The starting design is a nanobody against a DUF4304 domain-containing protein from Alphaproteobacteria.

Target sequence: MFDAQAIDETALRRGFQRKGKTYWMRRTDDFVQLVNLQGSAWSSSQTYLNFGMWPLALGEPKSLAESKMMFRTRAEDLGAADPDALFDAADRLQSLRDLRAALAARSVSGLVSVELRRLLDG

Starting nanobody: QVQLVETGGGLVQAGGSLRLSCAASGNIDSIAQEGWYRQAPGKQRELVAAIRPGDRTEYADSVQGRFTISRDNAKNAVYLQMNSLTPEDTAVYFCNAVAWSFGDDDDRVHYWGQGTQVTVSS

Predicted structure:
Amino acid sequence: MFDAQAIDETALRRGFQRKGKTYWMRRTDDFVQLVNLQGSAWSSSQTYLNFGMWPLALGEPKSLAESKMMFRTRAEDLGAADPDALFDAADRLQSLRDLRAALAARSVSGLVSVELRRLLDG
Amino acid sequence: QVQLVETGGGLVQAGGSLRLSCAASGNIDSIAQEGWYRQAPGKQRELVAAIRPGDRTEYADSVQGRFTISRDNAKNAVYLQMNSLTPEDTAVYFCNAVAWSFGDDDDRVHYWGQGTQVTVSS
């Protein structure tokens, strides 16, 4: 189970801004990065820590909802067992070059939109 | 939208070795886990080995130390090196990939190869 307080402390140190109870956002030169704690406080075994990115080369995002990000993944698909490891992974994915390299090396996996793939390939 | 093609099964004497190969094609970036399962006659299909992003591996207790899973990212291939084989390793071996389903927020899709027979004679 992920702890929202521990996430918040780590996120703030890394320059993320909290958005409500379960969202944290950071802008890098290439991306808006989103972290979202999904699940229920009433079910301690059923939480997910989501990570998403919107490439600023395609303009400003119209929605910052996790489901609208152009790269979407989870902590386990980044190899992150705890919040510090997730934010370490986010720090390593701050540019289009970073994401291209990580996907090619198979060090991360996730959903990549058609538009983002064109940026990564081009 | 992932296709898996297995090779490398066959007949081998106890104490011998085999290497299984599984080539993946399609939406490779969506693959969150690759692995091998096996099913002996009259038994349930069981996990043998899995590999996740960042080369994180997991093995069934019965094969730990004898089997090695690895990945060649240039060929999009996953291998299972099976050493010190015993008749109890006789089974149909299946390549498996677990992938994100585009447009589906929380579901994963399993893809399976057709299976390859491994027979270990005494």

All structures and binding outcomes here come from computation, not measurement. Numbering is sequential along each chain, without an antibody scheme, and residues belong to the binder unless marked as the target's.

Target Arg106 is surrounded by the binder's Ile28, Glu34, Gly54, Arg71 and Asn73. In CDR3, Trp100 and Phe102 rest against target Leu111, while Asp105, Asp106 and Arg108 pair with opposite charges nearby. Each design is made from, and compared with, the best so far: the incumbent.

Ile28 in CDR1 lies against target Arg106. What does p.Ile28Val do?

Prediction: The substitution is computed to be unfavorable. No reliable pose emerges, but valine, one carbon smaller, may cover less of the arginine's side chain.

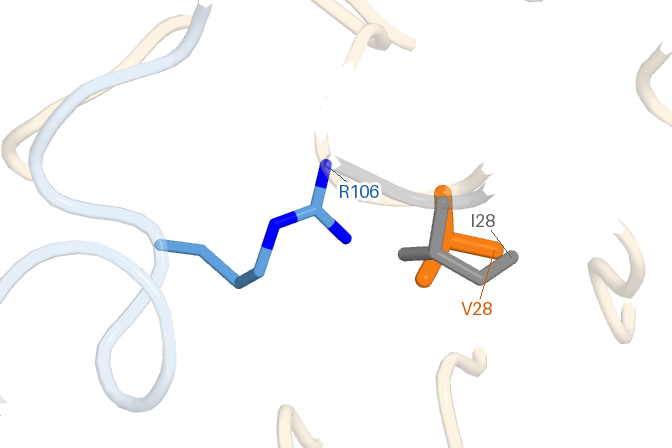
Close-up of p.Ile28Val with target Arg106, showing the old side chain in gray, the new in orange and target residues in blue. These views use one predicted model apiece and draw its polar contacts as dashes; the text goes by what most predictions agree on, which may be fewer bonds.

Arg56 in CDR2 hydrogen-bonds to the backbone of target Glu76. How does p.Arg56Lys fare?

Prediction: Lysine is computed to be unfavorable, and its placement is uncertain. It keeps the charge, so arginine's reach or hydrogen-bonding geometry probably matters.

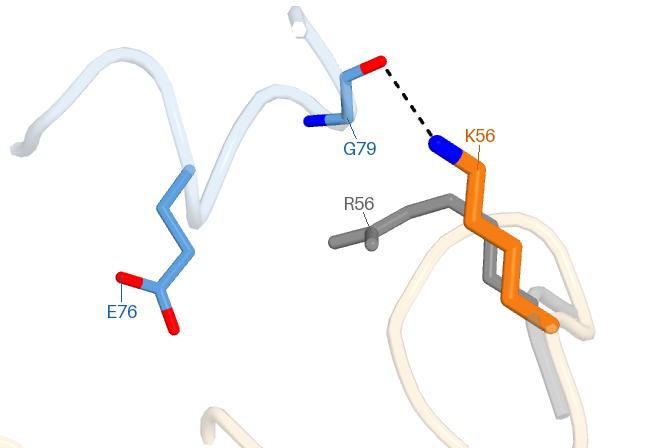
The site of p.Arg56Lys, with target Glu76 and Gly79.

Asp29 in CDR1 touches target Leu103, forms a salt bridge with target Arg117 and shares a backbone hydrogen bond with target Gly110. Gly54 in CDR2 shares another with target Arg106. What follows from p.Asp29Asn + p.Gly54Ser?

Prediction: The pair is computed to be unfavorable, with no dependable pose. Losing the charge or constraining the glycine's backbone could each be responsible.

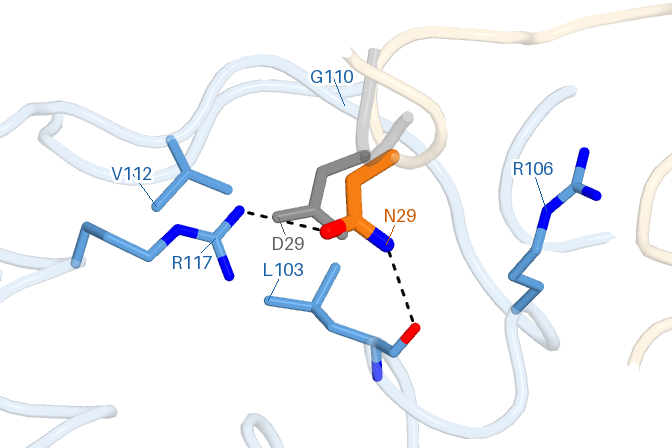
A view of p.Asp29Asn with target Leu103, Gly110 and Arg117.

Asn27 in CDR1 only grazes target Arg117. What is the effect of p.Asn27Arg?

Prediction: This design is computed to be strongly unfavorable. Its contacts are unresolved, and the original light touch does not explain so large a loss.

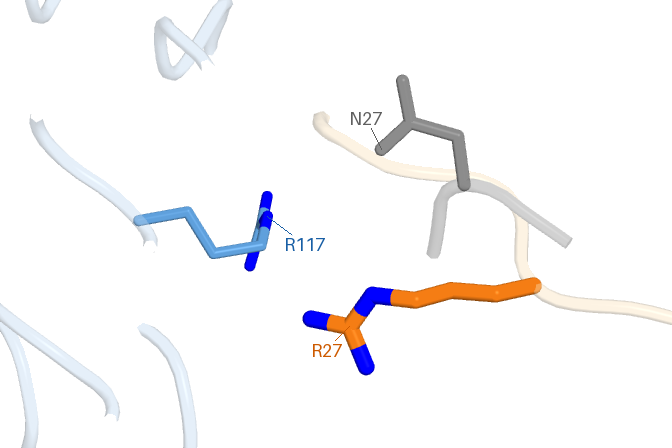
The p.Asn27Arg variant laid onto the incumbent's pose, beside target Arg117.

Pro53 in CDR2 sits against target Ser107 and Val108. How does p.Pro53Leu compare?

Prediction: It is computed to be about neutral, so proline stays. Leucine meets target Asp77 and Val108, but Ile31, Gly54 and Arg71 lose hydrogen bonds to the target, perhaps offsetting the new packing.

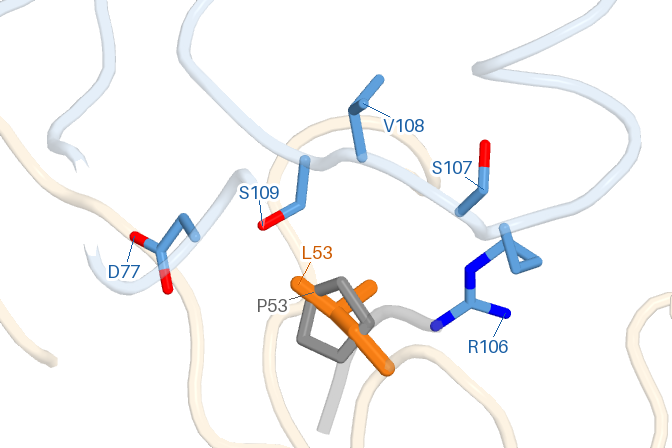
Target Asp77, Ser107 and Val108 around p.Pro53Leu.

Phe102 in CDR3 leans on target Leu111. What happens with p.Phe102Pro?

Prediction: Proline is computed to be favorable, and this design becomes the incumbent. Contact with target Leu111 persists, suggesting that the aromatic ring is dispensable and that proline may steady the loop.

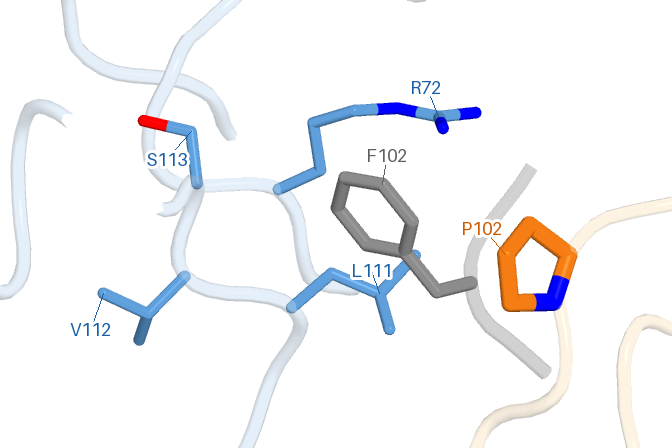
Close-up of p.Phe102Pro with target Arg72, Leu111 and Val112.

The backbone of Ile31 in CDR1 hydrogen-bonds to target Ser109. What does p.Ile31Trp bring?

Prediction: Against the new incumbent, tryptophan is computed to be unfavorable. There is no trustworthy pose, though its bulk might displace the loop.

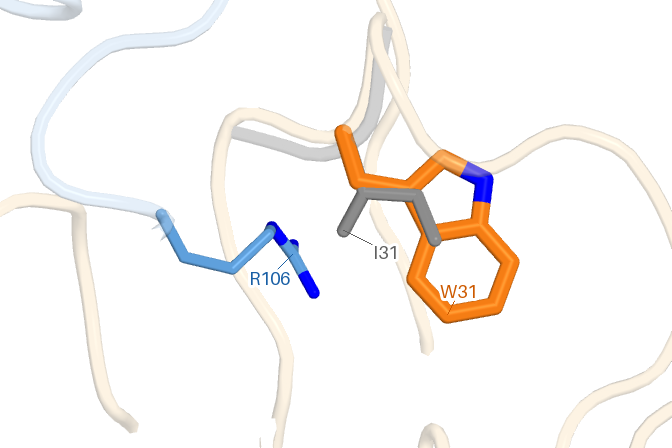
The site of p.Ile31Trp, with target Arg106.

Ser30 in CDR1 brushes target Ser109 and Gly110, while Arg108 in CDR3 forms salt bridges with target Glu76 and Asp77. How does p.Ser30Gly + p.Arg108Ile fare?

Prediction: The combination is computed to be strongly unfavorable and cannot be placed reliably. Isoleucine cannot form salt bridges, but either substitution could account for the loss.

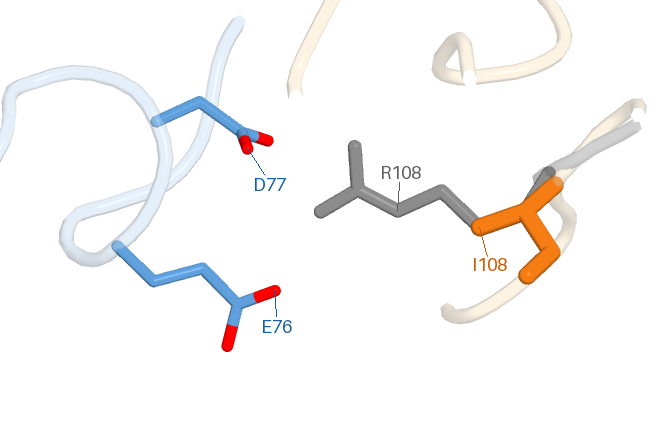
The variant carrying p.Arg108Ile laid onto the incumbent's pose, with target Glu76 and Asp77.

What about p.Ser30Gly alone, at that light contact with target Ser109 and Gly110?

Prediction: It too is computed to be strongly unfavorable, with no settled pose. Serine may help hold the shape of CDR1. Since this substitution suffices for a large loss, the previous design reveals little about Arg108.

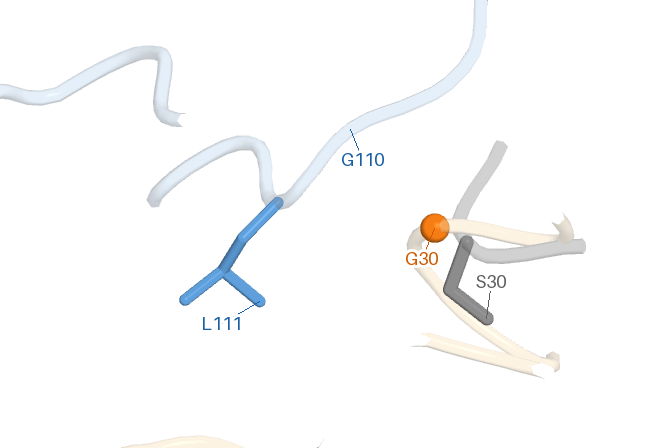
A view of p.Ser30Gly with target Gly110 and Leu111.

Back at Asn27, on the fringe of target Arg117, what does p.Asn27Glu do?

Prediction: Glutamate is computed to be strongly unfavorable, leaving the pose uncertain. Both charges fare badly here, so simple electrostatics is a poor explanation; the loop may need asparagine's compact, neutral side chain.

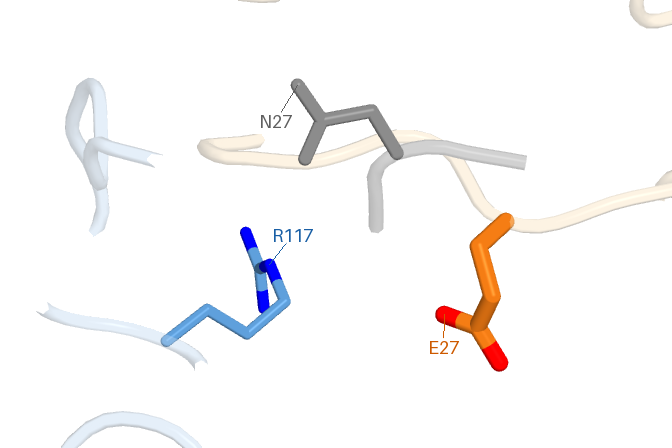
The p.Asn27Glu variant laid onto the incumbent's pose, near target Arg117.

Asp107 in CDR3 skims target Arg74, and Arg108 pairs with target Glu76 and Asp77. What comes of p.Asp107Tyr + p.Arg108Asn?

Prediction: Together they are computed to be strongly unfavorable, and no clear pose results. Lost charge pairing is plausible, though neither substitution is tested alone.

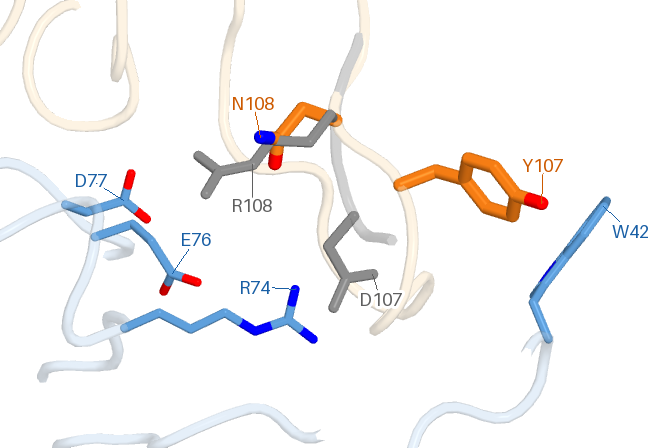
Target Trp42, Arg74, Glu76 and Asp77 around p.Asp107Tyr + p.Arg108Asn.

Ser30 lightly touches target Ser109 and Gly110, and Arg52 in CDR2 hydrogen-bonds to the backbone of target Glu76. How does p.Ser30Ile + p.Arg52Asp compare?

Prediction: This pair is computed to be strongly unfavorable. Without a reliable pose, the cause could be losing serine again, bringing a negative charge near an acidic patch, or both.

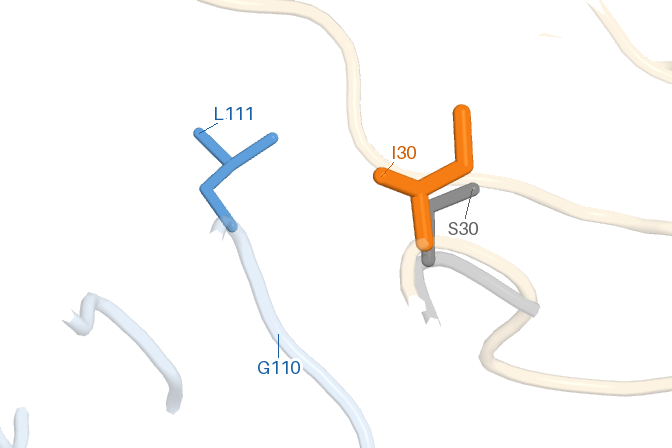
Close-up of p.Ser30Ile with target Gly110 and Leu111.

Pro53 still rests on target Ser107 and Val108. What happens with p.Pro53His?

Prediction: Histidine is computed to make little difference and is not kept. It hydrogen-bonds to the backbone of target Glu76 and Gly79 and contacts target Asp77, Leu78, Gly79 and Ser107. Asp107 also gains a salt bridge with target Arg74, but Gly54 loses its bond to target Arg106, possibly cancelling the gains.

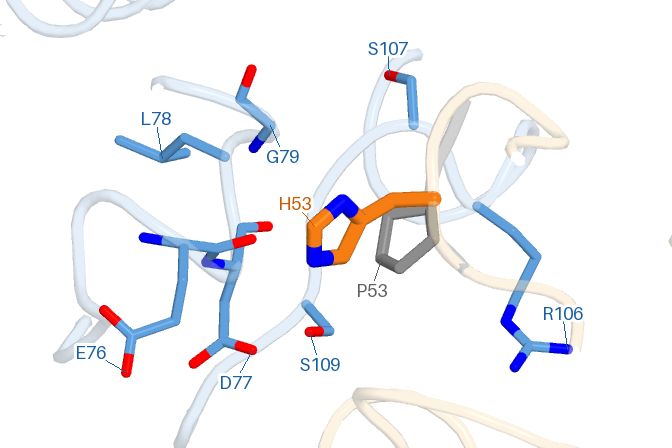
The site of p.Pro53His, with target Glu76, Asp77, Leu78, Gly79 and Ser107.

At the same contact with target Ser107 and Val108, how does p.Pro53Val fare?

Prediction: Valine is computed to be favorable and joins Pro102 in the incumbent. It nestles against target Arg106 and Val108, although Ile31 loses its bond to target Ser109. Unlike the larger leucine and histidine, it preserves the Gly54 backbone bond, which may explain the difference.

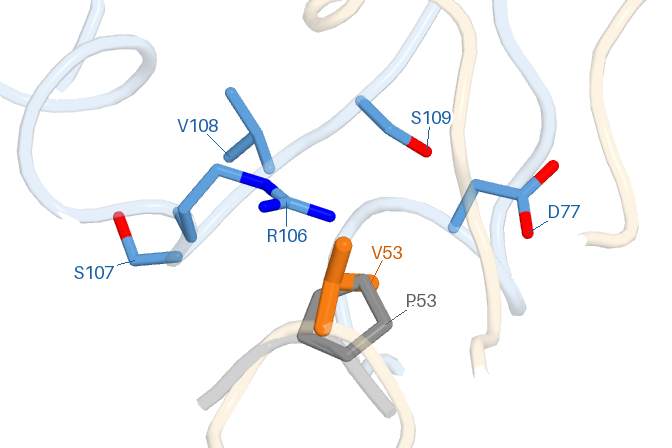
A view of p.Pro53Val with target Arg106, Ser107 and Val108.

Trp100 in CDR3 lies across target Thr73, Arg74, Asp77, Gly110 and Leu111, hydrogen-bonding to that aspartate. What is the effect of p.Trp100Arg?

Prediction: The substitution is computed to be favorable and is carried forward. Arginine packs against target Arg74 and Leu111, with its charge close to the like charges of target Arg72 and Arg74. These contacts do not readily explain the gain.

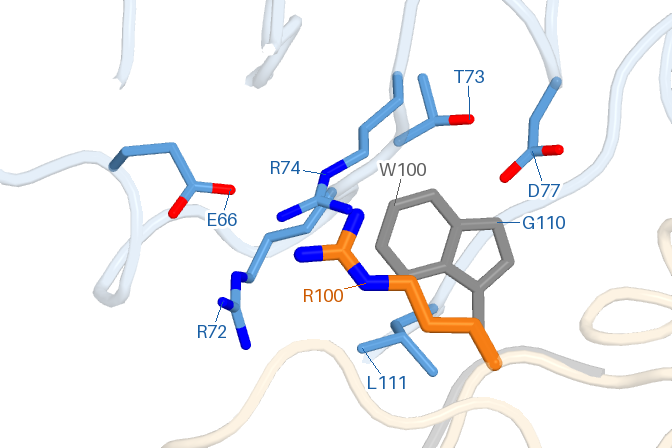
Target Glu66, Arg72, Arg74, Asp77 and Leu111 around p.Trp100Arg.

Ala32 in CDR1 contacts target Asp77, while Asp106 in CDR3 now only grazes target Tyr48 and Arg74. What follows from p.Ala32Ser + p.Asp106Gly?

Prediction: This design is computed to be favorable and becomes the incumbent. Ser32 stays against target Asp77, and Gly106 scarcely reaches target Arg74. Val53 trades contact with target Ser109 for target Leu78, and Arg108 adds packing against target Glu76. The loops may have resettled, but neither substitution can be credited alone.

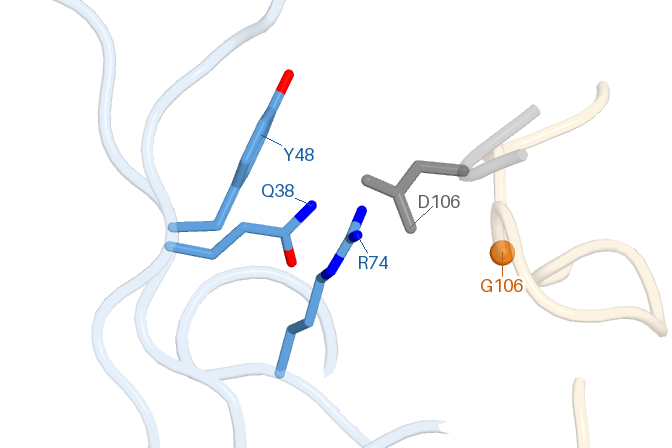
Close-up of p.Asp106Gly with target Gln38, Tyr48 and Arg74.

The best design overall carries p.Ala32Ser + p.Pro53Val + p.Trp100Arg + p.Phe102Pro + p.Asp106Gly. It is computed to be far more favorable than the start, with a confidently predicted interface.

Final sequence: QVQLVETGGGLVQAGGSLRLSCAASGNIDSISQEGWYRQAPGKQRELVAAIRVGDRTEYADSVQGRFTISRDNAKNAVYLQMNSLTPEDTAVYFCNAVARSPGDDGDRVHYWGQGTQVTVSS

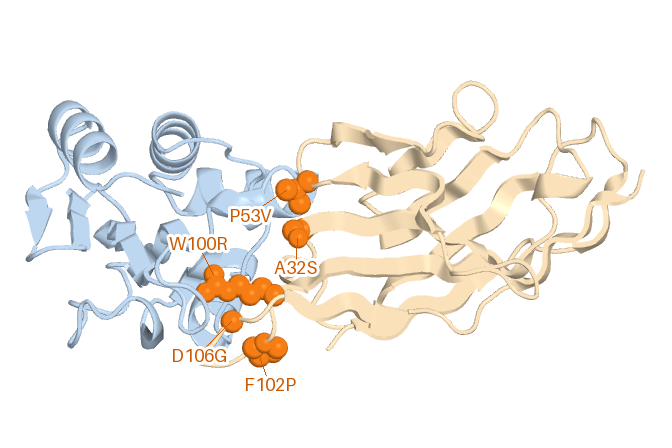
The whole final complex, with the target pale blue, the binder pale orange and side chains that differ from the start as orange spheres.

In this model, Arg100 forms a salt bridge with target Glu66 and a hydrogen bond to the backbone of target Thr73, which may help explain why arginine suits the site. Asp29 and Ser30 both share backbone hydrogen bonds with target Gly110.

For this target, the predictions favor enclosing its Arg106 with Ile28, acidic Glu34, the Gly54 backbone and framework residues Arg71 and Asn73, helped by a compact hydrophobic valine at 53. They favor arginine at 56 and 100, proline at 102, and serine at 32 together with glycine at 106. The best design also keeps Asp29 paired with target Arg117, and Arg108 with target Glu76 and Asp77, though neither is tested alone. The predictions argue against a charge at 27, replacing Ser30, shortening Ile28 or adding bulk at 31: even lightly contacting CDR1 residues can be costly to change.